The target was the invasion-associated protein from Mycobacteriaceae.

Target sequence: MIRRAGSQMGVPYSWGGGSLQGPSKGVDSGANTVGFDCSGLVRYAFAGVGVLIPRFSGDQYNAGRHVPPAEAKRGDLIFYGPGGGQHVTLYLGNGQMLEASGSAGKVTVSPVRKAGMTPFVTRIIEY

Starting minibinder: EPAGPRSPAAYRRLMRRLIEADARELGKSLAEVRREYVDSMRRRLAAMGVPPDDRAVLLEAFFREPGEDEPDDSPRARRLFRRYPRRFPG

A model of the two together, with the target as the first chain:
Amino acid sequence: MIRRAGSQMGVPYSWGGGSLQGPSKGVDSGANTVGFDCSGLVRYAFAGVGVLIPRFSGDQYNAGRHVPPAEAKRGDLIFYGPGGGQHVTLYLGNGQMLEASGSAGKVTVSPVRKAGMTPFVTRIIEY
Amino acid sequence: EPAGPRSPAAYRRLMRRLIEADARELGKSLAEVRREYVDSMRRRLAAMGVPPDDRAVLLEAFFREPGEDEPDDSPRARRLFRRYPRRFPG
């Protein structure tokens, strides 16, 4: 699932974009942009291994086991904002994460940001 | 944070698009998928502290079915949308 999400590096951020099969048009500022928002990207990634997670980040936060960030493993989801409702990323290990970043305008790899992070990461797939 | 929809109508268009895509891709009925999205949004609004009556107004605005005479969103729906900024993932 990580390779599937990583194949989307450079794909534009599109508010409301992302389907189970790939990038898609969003709405408003993203209406003419084929891309992903943050929760759409991670949902697309998990669809590749036959796992369906909710469309919105706040529901994704509660779709698996809550794990302390210090115990985060490659493939865990990192969340931001109250209840995880503002942003979600895919942890890659070694302090890095894959995200559809509105500020970067695209799918990119970033250092894990601690500010605003939820108390837990979410593990969808146990391994 | 990236800019989200500026109106309940824009949000409603997003919901319709997402529901239609999921129904097609998962082989589910539109009604079944819509129900799942409504429930998800209700939970999110509750988690944001939106009171039950305000949630009902926003949910109607976000999930109103299309029709020939689609009305403009009410002043109350527009006011509530501004008070409780929908912050989808950026």

All structures and binding effects described here were predicted by computation, not measured.

Round 1 tested Ala3Pro, at a binder loop residue that grazed target Trp15. Versus the baseline (the best design so far), the variant was predicted to bind equally well. Proline made the same marginal contact, and the mutation was not kept.

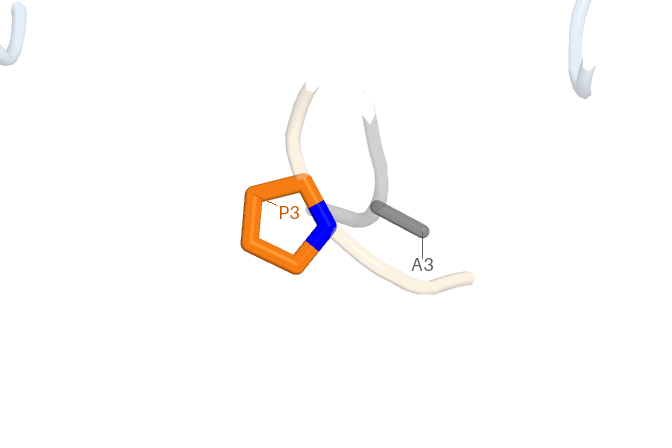
Ala3Pro, with the old side chain gray and the new one orange; target residues, blue in close-ups, are too distant to appear here. Each close-up shows one of several predicted models, with close polar atoms joined by dashes; the discussion ignores those that don't recur across predictions.

Round 2 combined Ala10Gly+Arg87Leu. Ala10, in helix 1, had lightly touched target Val27 and Asp28, and loop residue Arg87 had brushed target Gly85 and Gln86. Predicted binding was essentially unaffected. Gly10 stayed marginal and Leu87 made no steady contact, suggesting that neither original side chain contributed much. Both mutations were dropped.

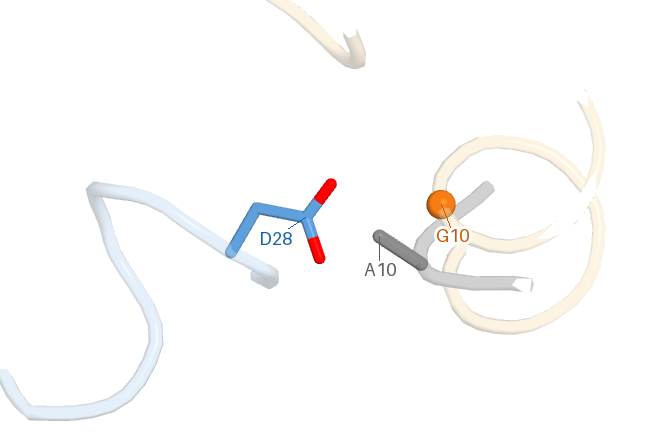
Ala10Gly with target Asp28.

Round 3 altered the binder's tail by Pro89Asn+Gly90Gln. Pro89 had skimmed target Trp15, Asp37 and Gly85, and Gly90 target Tyr13, Cys38 and Gln86. No net effect on modelled binding followed. Asn89 packed against target Phe56 and Gln90 against target Gln86, while binder Glu25 lost target Gln21. The baseline stood.

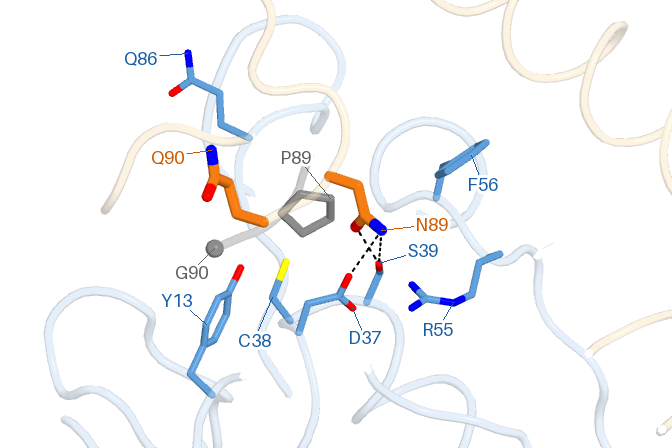
Pro89Asn+Gly90Gln with target Tyr13, Cys38, Phe56, Gln86 and neighbors.

Round 4 introduced Phe88Tyr, where the loop phenylalanine had only grazed target Phe56 and Gly85. The predicted outcome was no appreciable change in affinity. Tyrosine packed against target Trp15, Asp37, Arg55 and Phe56 and hydrogen-bonded to Arg55. Why these added contacts brought no benefit was unclear, and Phe88 was retained.

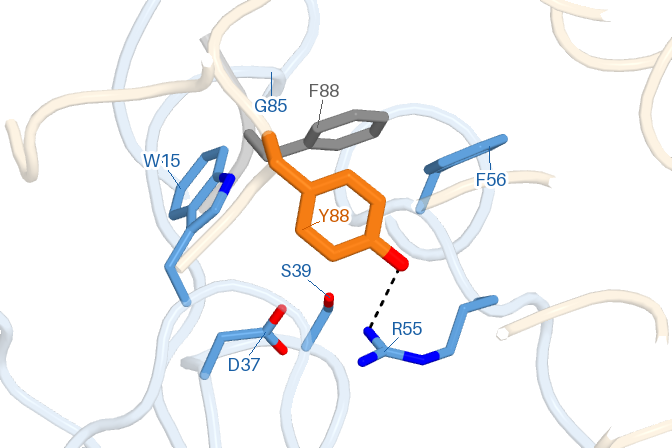
Phe88Tyr with target Trp15, Asp37, Arg55, Phe56 and neighbors.

Round 5 paired Ala10His+Phe88Leu, replacing light contacts with target Val27 and Asp28 and with target Phe56 and Gly85, respectively. Predicted recognition of the target was poorer than in the baseline, and the pair was discarded. No reliable pose emerged. Histidine may have crowded the interface, or position 88 may have needed an aromatic ring.

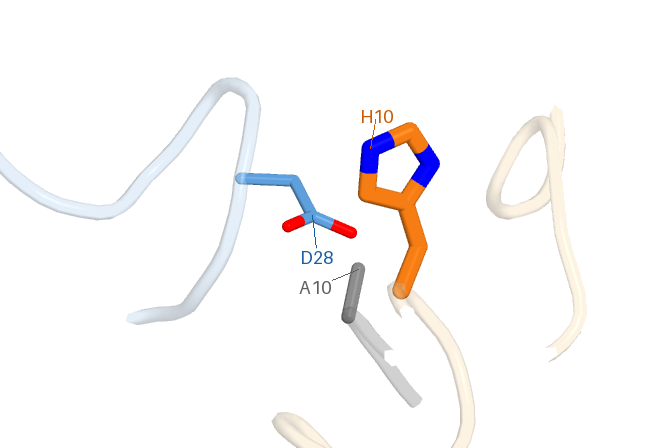
Ala10His with target Asp28.

Round 6 made Arg17Lys+Leu26Ile in helix 1. Arg17 had hydrogen-bonded to the backbone of target Lys25 and Gly26, and Leu26 had rested on target Leu20 and Leu52. The variant was probably as good a binder as the baseline, which stayed in place. Lys17 kept the bond to Lys25, and Ile26 touched both leucines, so preserving charge and hydrophobic bulk apparently sufficed.

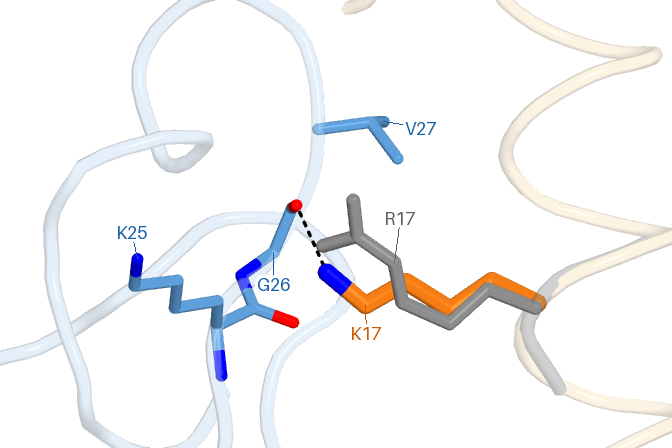
Arg17Lys with target Lys25, Gly26 and Val27.

Round 7 tested Ala3Gly+Leu14Met. Ala3 had brushed target Trp15, while Leu14, in helix 1, had packed against target Trp15, Gly16 and Val27. Computed binding was unaffected overall. Methionine, also nonpolar, covered the same patch, and the Gly3 backbone hydrogen-bonded to target Ser29. Neither mutation was carried forward.

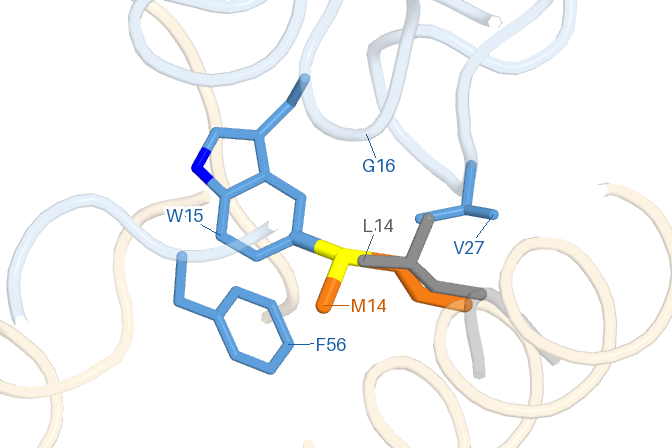
Leu14Met with target Trp15, Gly16, Val27 and Phe56.

Round 8 changed the binder by Pro89Phe, at the proline lying loosely against target Trp15, Asp37 and Gly85. This had no net effect on predicted binding and was not adopted. The ring only grazed target Phe56, apparently finding no pocket. Binder Leu26 lost target Leu52, and binder Arg43 lost its salt bridge to target Asp59.

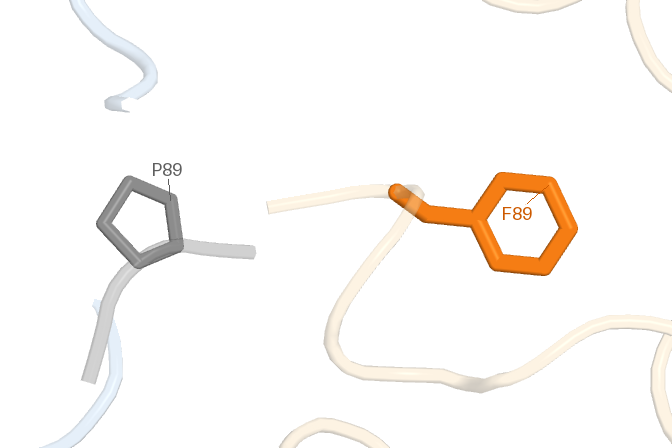
Pro89Phe, with the old binder laid onto the new pose and no target residue near enough to draw.

Round 9 introduced Glu1Asp+Arg6Met in the N-terminal loop. Glu1 had lacked steady contacts, and the Arg6 backbone had hydrogen-bonded to target Asp28. Affinity was predicted to be about unchanged. Asp1 and binder Ala3 reached target Tyr13, whereas Met6 disengaged and binder Tyr11 left target Trp15. Gains and losses may have cancelled, and the baseline remained.

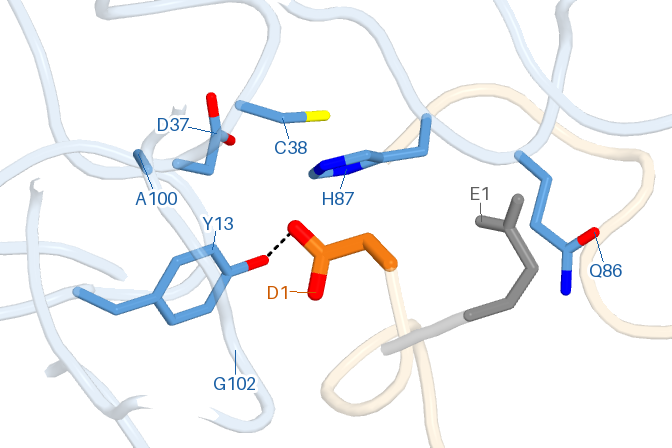
Glu1Asp with target Tyr13 and nearby residues, the old binder laid onto the new pose.

Round 10 combined Leu26Val+Phe88Leu. Leu26 had packed on target Leu20 and Leu52, and Phe88 had skimmed target Phe56 and Gly85. Modelled recognition fell below that of the baseline, and the pair was rejected. The complex could not be placed with confidence. Valine may have been too short, although Phe88Leu, shared with round 5, was also a plausible cause.

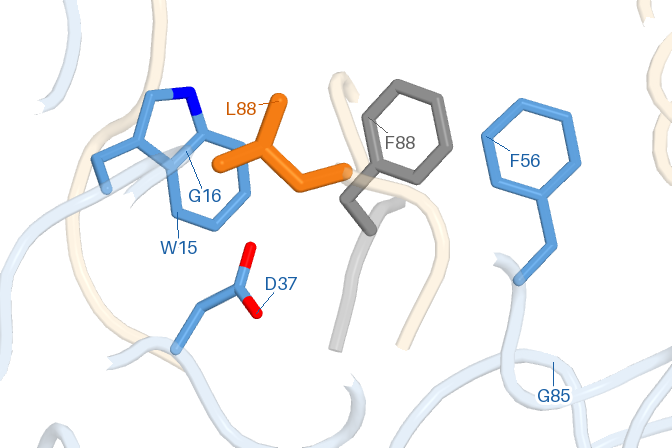
Phe88Leu with target Trp15, Phe56, Gly85 and neighbors.

Round 11 tested Gly4Arg+Tyr37Asp. Loop residue Gly4 had lightly touched target Trp15 and Asp28, and Tyr37, in helix 2, had lain against target Arg55 and Phe56. The variant was probably a far weaker binder than the baseline and was discarded. It had no dependable pose. Aspartate likely could not replace the ring's broad packing surface, though Arg4 may also have interfered.

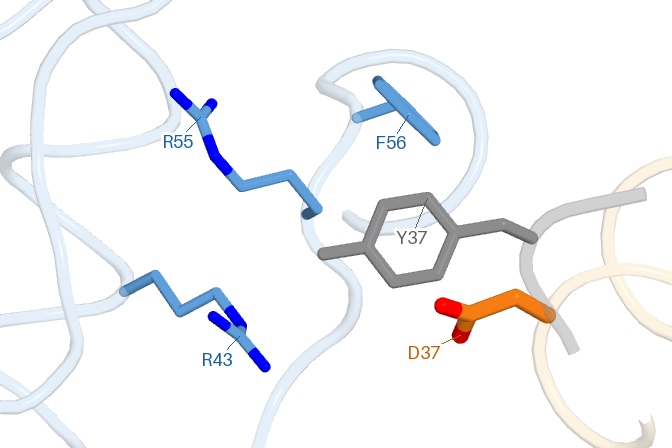
Tyr37Asp with target Arg43, Arg55 and Phe56.

Round 12 made Leu26Asn alone, at the contact with target Leu20 and Leu52. Predicted binding was much poorer, and Leu26 was kept. No convincing pose was found. Asparagine is close to leucine in size but polar, so this result, beside the tolerance of isoleucine, pointed to a need for hydrophobic packing.

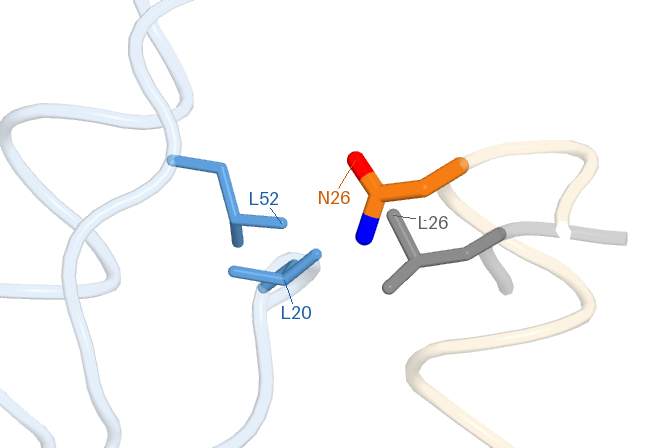
Leu26Asn with target Leu20 and Leu52.

Round 13 changed the binder by Pro85Val+Gly90Gln. Pro85, in helix 4, had no steady target contact, and Gly90 had brushed target Tyr13, Cys38 and Gln86. A large enhancement of predicted binding followed, and the variant became the baseline. Gln90 hydrogen-bonded to target Ser39 and, through its backbone, to target Tyr13. Binder Ala10 gained target Trp15, and binder Arg17 gained target Val27. Val85 stayed off the target, but replacing the rigid proline may have let the tail settle differently. Gly90Gln had brought no gain alongside Pro89Asn, so neither mutation could be credited alone.

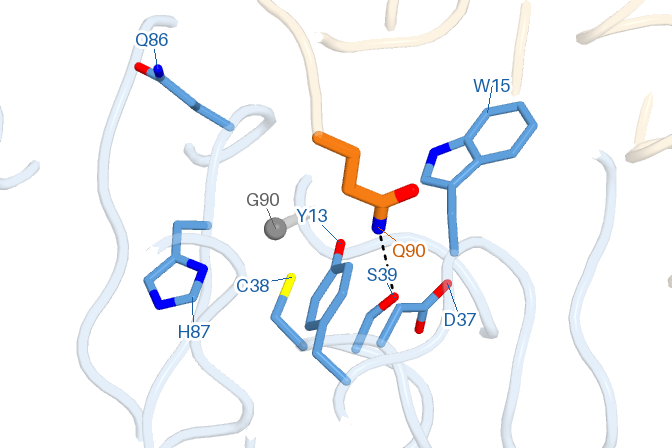
Gly90Gln with target Tyr13, Ser39 and neighbors.

Round 14 introduced Asp22Glu, at a helix 1 residue salt-bridged to target Arg43. The predicted outcome was a gain of affinity, and the mutation joined the baseline. Glu22 kept the bridge, and binder Glu25 formed one with the same arginine. The longer side chain probably let both carboxylates reach it, outweighing lost packing of binder Leu26 on target Leu20 and binder Tyr37 on target Arg55.

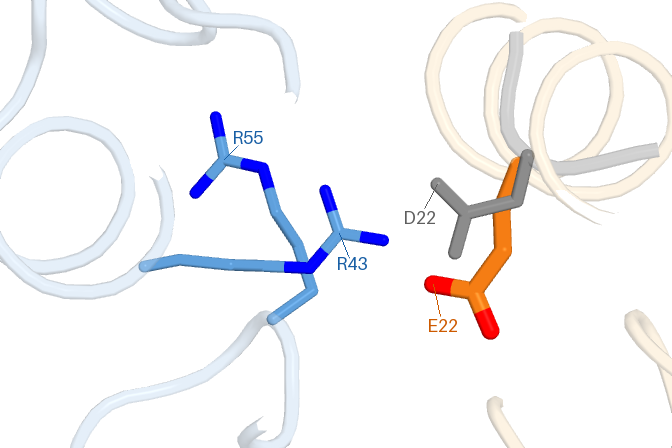
Asp22Glu with target Arg43 and Arg55.

Round 15 paired Glu25Asp+Pro89Gly. Glu25 had bridged to target Arg43, packed on target Leu20 and hydrogen-bonded to that leucine's backbone, while Pro89 had grazed target Gln86. Predicted recognition was far poorer than in the baseline, and both mutations were dropped. The pose was uncertain. Aspartate may have been too short to span Leu20 and Arg43, and glycine may have loosened the tail.

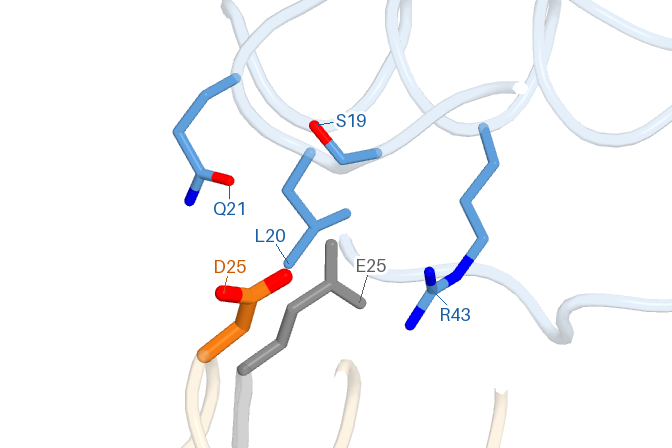
Glu25Asp with target Ser19, Leu20, Gln21 and Arg43.

Round 16 tested Leu14Met+Tyr37Ile. Leu14 had contacted target Trp15 and Val27, and Tyr37 target Phe56. Versus the baseline, the variant was probably a much weaker binder, and it was not kept. No reliable pose was obtained. Since Met14 had been tolerated in round 7, albeit in another background, losing the aromatic ring at position 37 was the likelier cause.

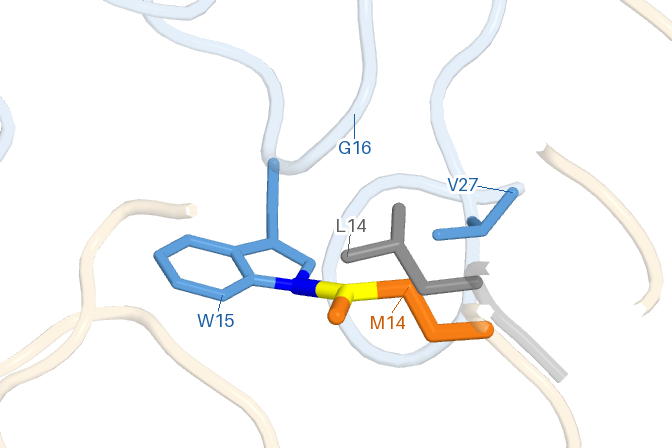
Leu14Met with target Trp15, Gly16 and Val27.

Round 17 combined Leu14Ala+Glu20Arg in helix 1. Leu14 had packed on target Trp15 and Val27, and Glu20 had made no steady contact. Predicted binding improved, and both mutations were kept. Ala14 retained only Val27, and Arg20 stayed off the target. Binder Pro5 gained target Asp28 and binder Leu18 gained target Val27, while binder Arg13 lost its salt bridge to Asp28. Alanine may have let the helix reseat, but an effect of the charge reversal could not be excluded.

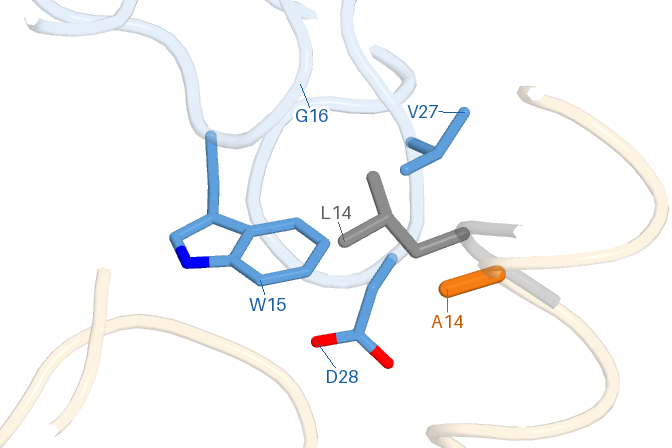
Leu14Ala with target Trp15, Gly16, Val27 and Asp28.

That variant, carrying Leu14Ala+Glu20Arg+Asp22Glu+Pro85Val+Gly90Gln, was the best overall. It had a confidently modelled interface and was predicted to bind far better than the start.

Final minibinder: EPAGPRSPAAYRRAMRRLIRAEARELGKSLAEVRREYVDSMRRRLAAMGVPPDDRAVLLEAFFREPGEDEPDDSPRARRLFRRYVRRFPQ

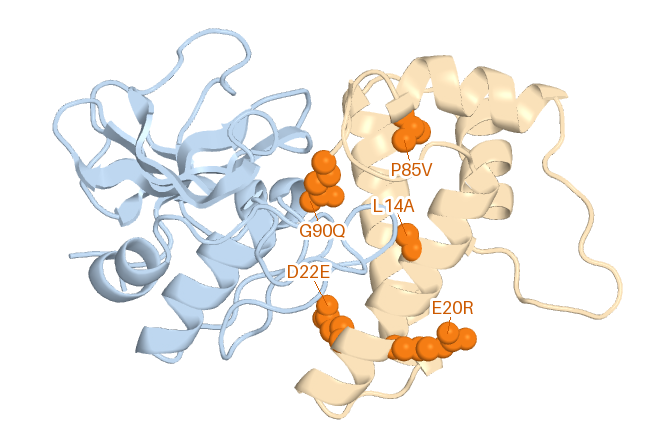
The final complex, with the target pale blue, the binder pale orange and side chains differing from the start as orange spheres.

The predictions favored nonpolar cover for target Trp15, Val27 and Phe56, supplied by binder Pro5, Tyr11, Ala14, Met15, Leu18 and Tyr37. Position 14 did not need bulk, whereas position 37 appeared to need its aromatic ring. Position 26 called for leucine or isoleucine against target Leu52. Binder Met48 and Phe88 packed on target Pro82, and position 88 seemed best left aromatic.

Among polar contacts, the predictions favored a long acidic side chain at binder position 25, reaching target Leu20 and Arg43. Glutamate was also preferred at position 22, although its own salt bridge was not evident in the final model. Binder Ser40 and Arg43 paired with target Asp59, and Gln90, in combination with Val85, anchored the tail at target Tyr13 and Ser39. The clearest change to avoid was a polar residue such as asparagine at position 26. Replacing Tyr37, shortening Glu25 and placing leucine at position 88 were also disfavored, though each was tested only alongside another mutation.